The starting design was a nanobody (VHH) modelled against a helical face of a bacterial protein, large polyvalent protein-associated domain-containing protein.

Starting design: EVQLVESGGGLVQPGRSLTLSCAASGFTISYSIIGWYRQAPGKQRELVAAILVSLITYADSVKGRFTISRDNAKNSIYLQMNSLRPEDTALYYCARARSFRNLNDVDVWGQGTQVTVSS

Target: MNGMNKTEGMTVEEVMRRDKRFRYMLLARLQSDCEYYLGFGNRSTGRLWAGDEARQIEWMTRLYDGFPEDEKPRWLTREEIAEYANRMLVDR

Predicted starting complex, target first:
Amino acid sequence: MNGMNKTEGMTVEEVMRRDKRFRYMLLARLQSDCEYYLGFGNRSTGRLWAGDEARQIEWMTRLYDGFPEDEKPRWLTREEIAEYANRMLVDR
Amino acid sequence: EVQLVESGGGLVQPGRSLTLSCAASGFTISYSIIGWYRQAPGKQRELVAAILVSLITYADSVKGRFTISRDNAKNSIYLQMNSLRPEDTALYYCARARSFRNLNDVDVWGQGTQVTVSS
């Protein structure tokens, strides 16, 4: 079973206790869901790991900011998270 | 009608604290980009802090001293200002920005509330 598919209802404290590999994988899943939502998914919330747009952005931000500067993922920037927020929440 | 109304300004001594409030009407702040900006005499208006959901940014000059927060139930945004310095003296504005990529692109300004820090 894929742990990211069973993480509905997990707290930030529970996620932050997981190893770095798990946290990167969850962050990548959160981003992938946003891309589906904004593209082929036609703004459907069904695949959003966090359940809705606002929670999705909140989780992405909290996970991203929870990494020390030298451990931030190379494949995602805070500016990109802000762009997802603009497109998903502001530019509806 | 969209409005932002600031309150909480005043005269305080250096080192003290002050909380600014911004009440929004005509729209919900839950999905809006709201920022605090300030303009000191003879200076250009500058961003102090902005918030969109959990995305928060601060001007370098206020990091660690100021905290922006949101209360969706009261449709209000707050700026907690600690360790105030004379250089924080300014007219403080609440505003709604159009994009988090360019926080200078503002579509609604409040009237402002004066903060004066004087020894």

Residues are numbered sequentially along each chain, not by an antibody scheme. In CDR1, Y31 lay against target A54 and L89, and I33 against target V90. In CDR2, L52 covered target A85 and V90, S54 met target E58, L55 nestled among target I57, T61, I81 and A82, and the I56 backbone hydrogen-bonded to target R78. In CDR3, the F100 backbone bonded to target N86, and R101 formed a salt bridge with target E83. All structures and outcomes here came from computation, and none was measured in the laboratory. Each design was compared with its parent, the best design up to that point.

The first design, S54T with F100V, came out behind in the prediction. It could not be placed reliably, so the cost of branching beside target E58 could not be separated from that of losing the CDR3 ring.

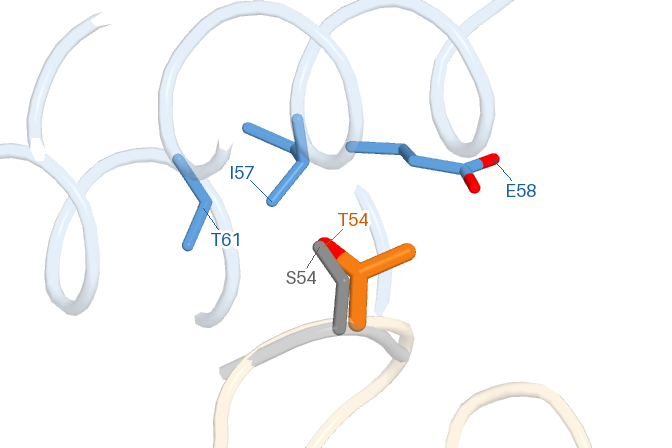
S54T overlaid on the parent's pose, with the old side chain gray, the new one orange, and target I57, E58 and T61 blue. Throughout, dashed lines are the polar contacts of just the one model drawn; the text follows the consensus of the predictions, so the two can differ.

S54D alone also fell behind, with no dependable binding mode. The serine had touched target E58, and an aspartate there would probably repel that acid.

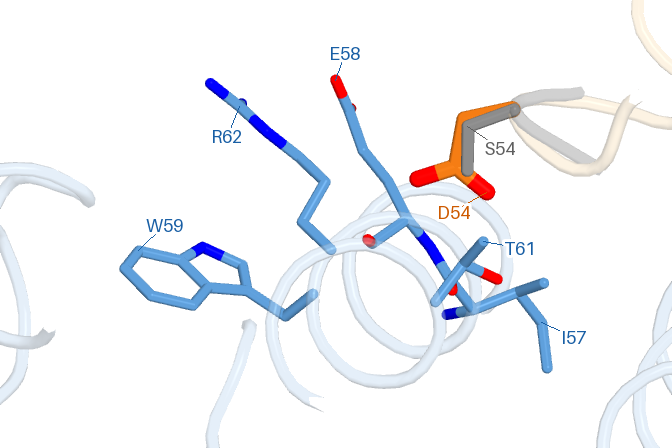
S54D overlaid on the parent's pose near target E58, T61 and R62.

L55A finished behind the parent. Its placement was uncertain, but a methyl group presumably could not fill the largely nonpolar space that leucine occupied between target I57, T61, I81 and A82.

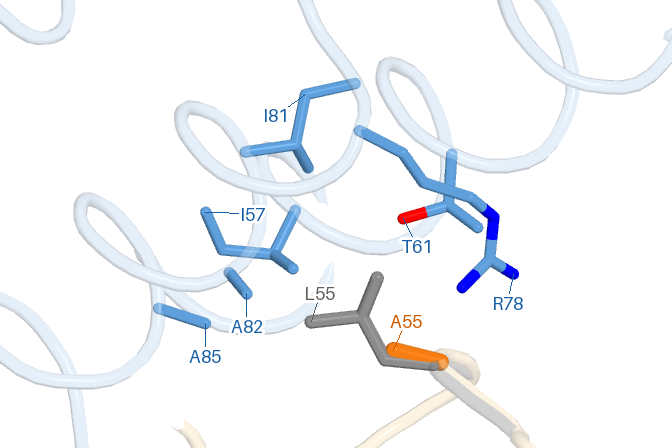
L55A overlaid on the parent's pose among target I57, T61, I81 and A82.

I56Y with R101Q came out about level and was not kept. Tyrosine preserved the bond to target R78, as expected of a backbone contact. Q101 gave up the salt bridge and only grazed target E83 and its neighbours. Elsewhere, Y31 reached target R92 and L55 lost target T61.

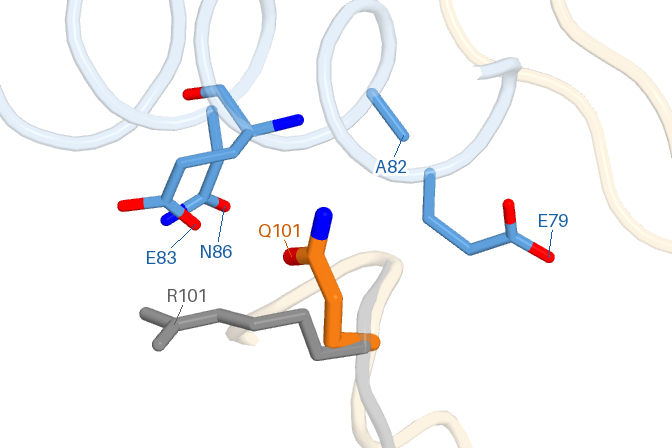
R101Q beside target E79, A82, E83 and N86.

Pairing L55F with I56L put the design behind. No trustworthy complex emerged; the ring may have fitted poorly in leucine's place, but neither substitution was tested alone.

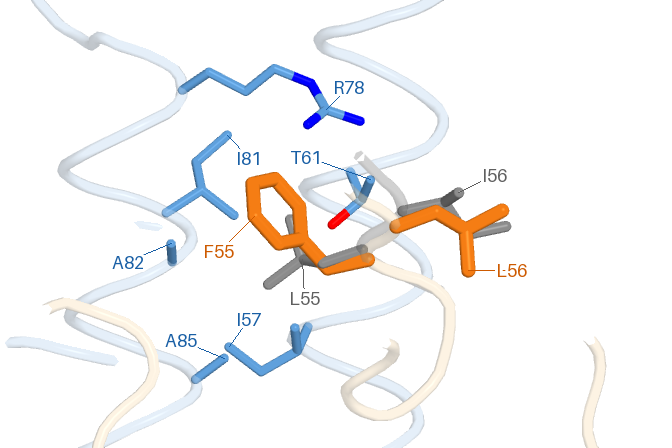
L55F and I56L near target I57, T61, R78 and I81.

I33Y with L55E likewise came out behind, without a settled orientation. A charge beside target I57 and I81 would be costly to bury, although tyrosine's bulk at target V90 could also have mattered.

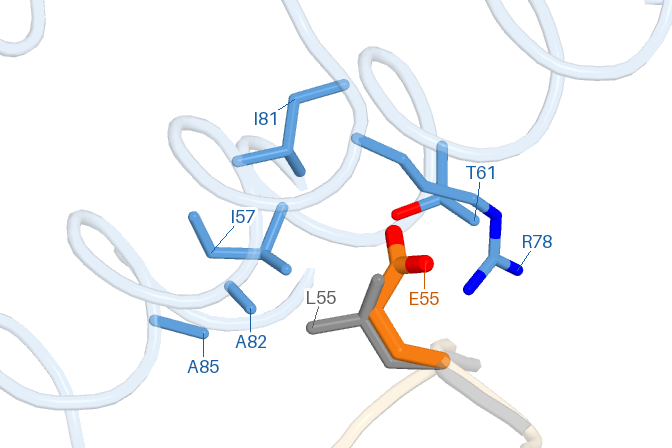
L55E overlaid on the parent's pose among target I57, T61, I81 and A82.

Y31E came out ahead in the prediction and became the parent. Glutamate kept tyrosine's contacts with target A54 and L89 and added a salt bridge to target R92, the likely source of the gain.

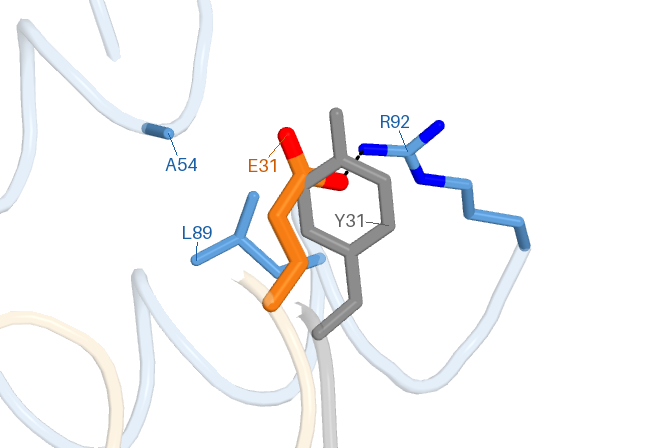
Y31E beside target A54, L89 and R92.

S54T with F100Y landed far behind this parent and gave no reliable complex. Serine had rested against target T61, and phenylalanine against target A82. Both designs containing T54 trailed, hinting at little room for an extra methyl, but both also altered binder position 100.

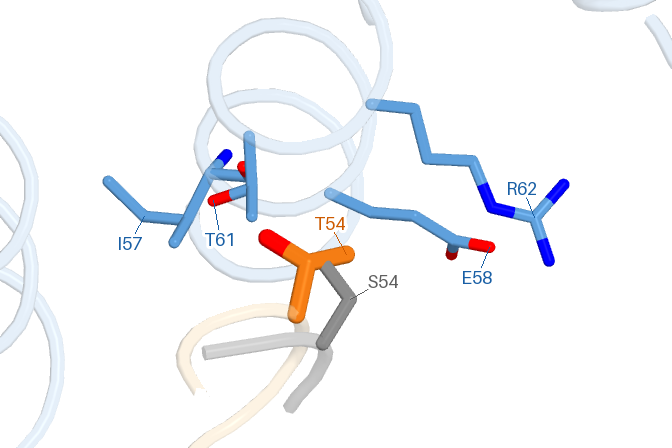
S54T overlaid on the parent's pose near target I57, E58, T61 and R62.

E31Y with L55V came out behind. Restoring tyrosine removed the bridge to target R92, and valine retained only target A82 of leucine's partners. S54 gained a hydrogen bond to target T61, while I56 lost its bond to target R78. The reversion alone might explain the drop.

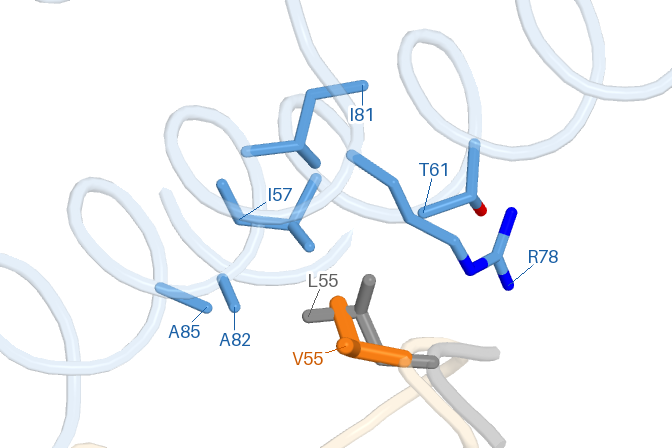
L55V among target I57, T61, I81 and A82.

E31R with I33V moved ahead, and both substitutions were carried forward. Arginine traded the bridge to target R92 for one to target E53, hydrogen-bonded to the backbone of target M88 and stayed against target L89. The smaller V33 scarcely reached target V90, L52 picked up target L89, and I56 lost its bond to target R78. Arginine's reach and hydrogen-bond donors plausibly helped, though its share was not isolated.

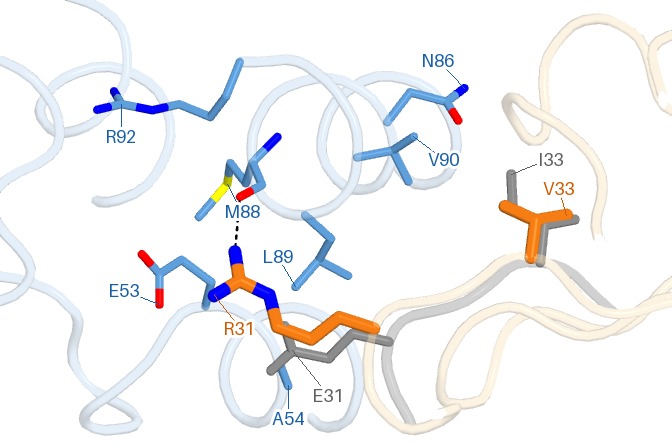
E31R and I33V near target E53, M88, L89, V90 and R92.

T57N left the prediction essentially unchanged and was not retained. Neither threonine nor asparagine made a lasting contact with the target.

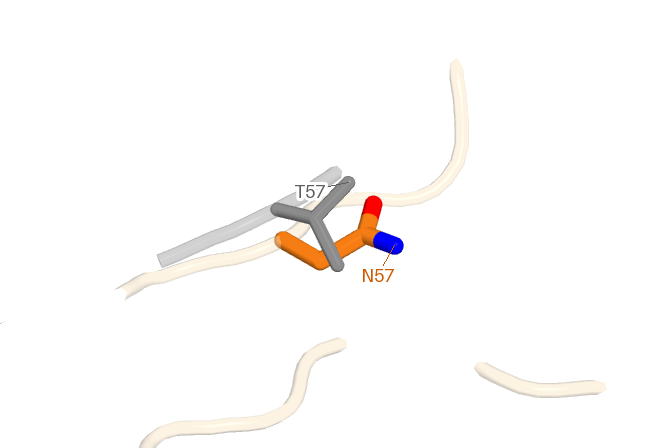
T57N, with no target residue near enough to draw.

The design with V53L and F100L fell behind. L53 touched target A54 and I57 where valine had touched A54 and E58, and neighbouring L52 lost target A85, L89 and V90. L100 kept the backbone bond to target N86 and reached target A82, while S54 gained hydrogen bonds to target E58. The nonpolar contacts lost by L52 may have outweighed these additions.

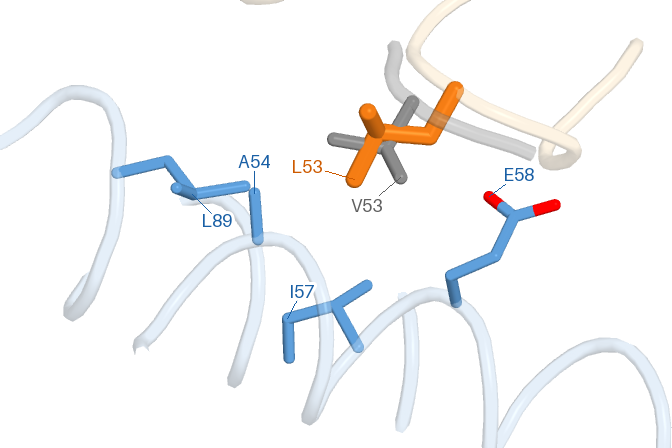
V53L beside target A54, I57, E58 and L89.

V53I with L55F came out far behind. Isoleucine added target I57 and L89, and V33 met target V90, but F55 exchanged target I57 and T61 for R78 and I81. S54 lost target E58 and T61, and L52 lost target L89, suggesting that the added bulk unseated CDR2.

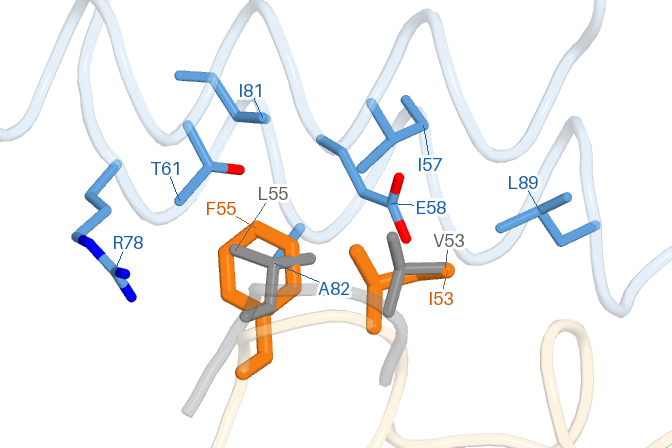
V53I and L55F near target I57, E58, T61, R78, I81 and L89.

R31Y with V53P also finished far behind, with no credible placement. Tyrosine could not reproduce the salt bridge to target E53, and proline may have distorted CDR2.

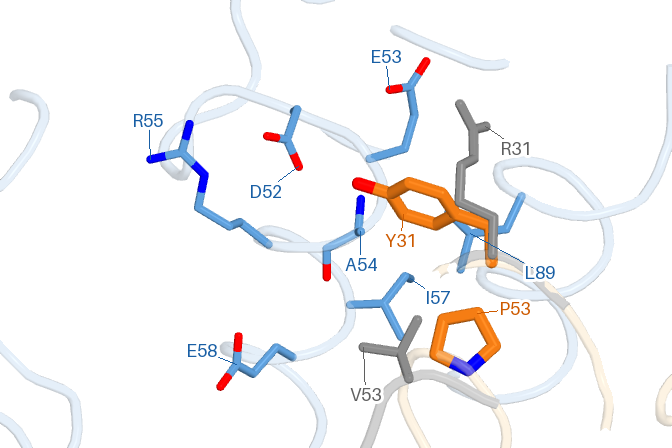
R31Y and V53P overlaid on the parent's pose near target E53, A54, E58 and L89.

On its own, R31G put the design behind. The links to target E53 and M88 disappeared, glycine only brushed target L89 and V90, and L52 lost target L89. This supported a contribution from the arginine side chain.

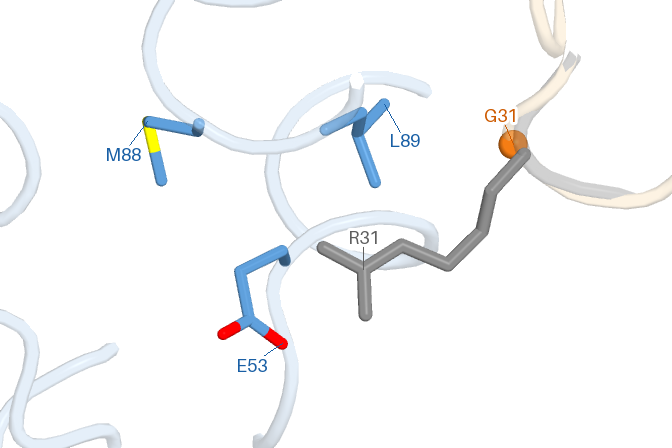
R31G beside target E53, M88 and L89.

L55V with F100W came out ahead and became the parent. Tryptophan kept the backbone bond to target N86 and added packing against target A82 and N86. Valine released target I57 and T61, while S54 hydrogen-bonded to the backbone of the former and to the latter. V53 gained target L89 as L52 lost it, and R101 lost contact with target N86. Since L55V had earlier appeared in a trailing design, the broader ring may have supplied the gain, but neither substitution was isolated.

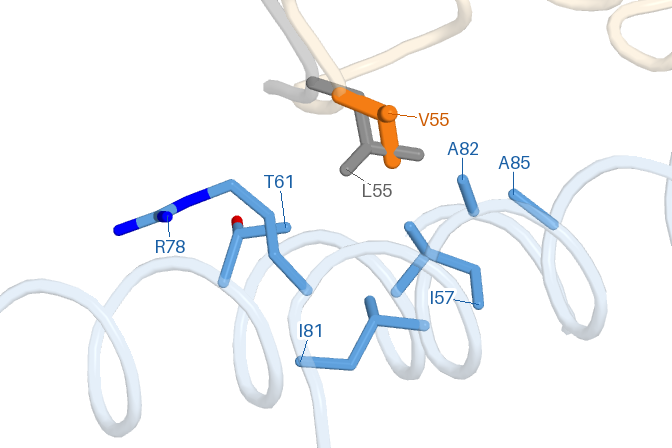
L55V among target I57, T61, I81 and A82.

L52S with W100F dropped far behind and could not be positioned with confidence. Serine probably left target A85 and V90 without their nonpolar cover, while phenylalanine offered target A82 and N86 less surface than tryptophan.

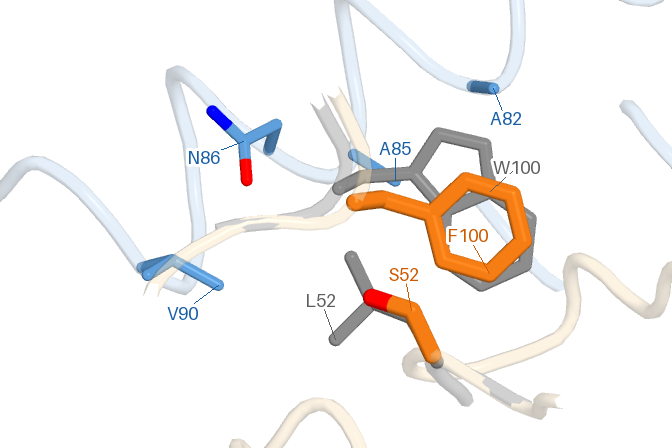
L52S and W100F overlaid on the parent's pose near target A82, A85, N86 and V90.

The best design overall carried Y31R, I33V, L55V and F100W relative to the start. It came out far ahead of the start in the prediction, with a confidently modelled interface.

Final design: EVQLVESGGGLVQPGRSLTLSCAASGFTISRSVIGWYRQAPGKQRELVAAILVSVITYADSVKGRFTISRDNAKNSIYLQMNSLRPEDTALYYCARARSWRNLNDVDVWGQGTQVTVSS

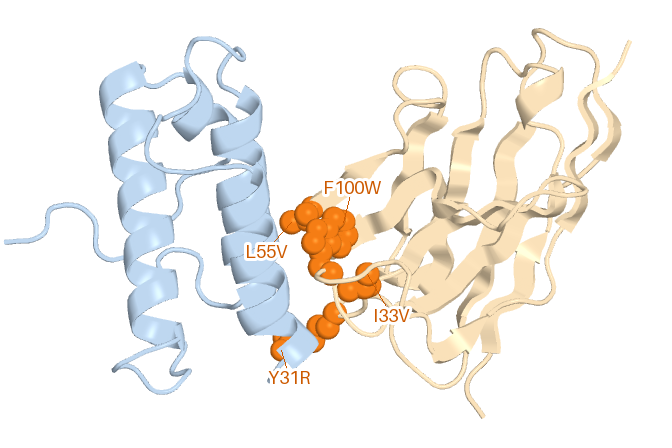
The final complex, with the target pale blue, the binder pale orange and side chains that differ from the start as orange spheres.

Against this target, the predictions favored nonpolar packing bordered by charged contacts, carried mainly by binder positions 31, 52 to 55 and 100. Position 31 did best with a charged side chain that reached a partner, particularly arginine (alongside V33) at target E53 and M88. CDR2 was favored with leucine at 52 over target A85 and V90, compact valine at 53, small neutral serine at 54 beside target E58 and T61, and an aliphatic residue at 55, either leucine or, together with W100, valine. In that pairing, tryptophan gave a broad surface against target A82 and N86. Framework R70 bridged to target E58 and R101 to target E83 and D91, although an earlier design without R101 had held level.

The predictions disfavored glycine at binder position 31, aspartate at 54 and alanine at 55. Less certainly, because they appeared only in pairs of substitutions, they also disfavored serine at 52, larger residues or proline at 53, threonine at 54, and phenylalanine or glutamate at 55.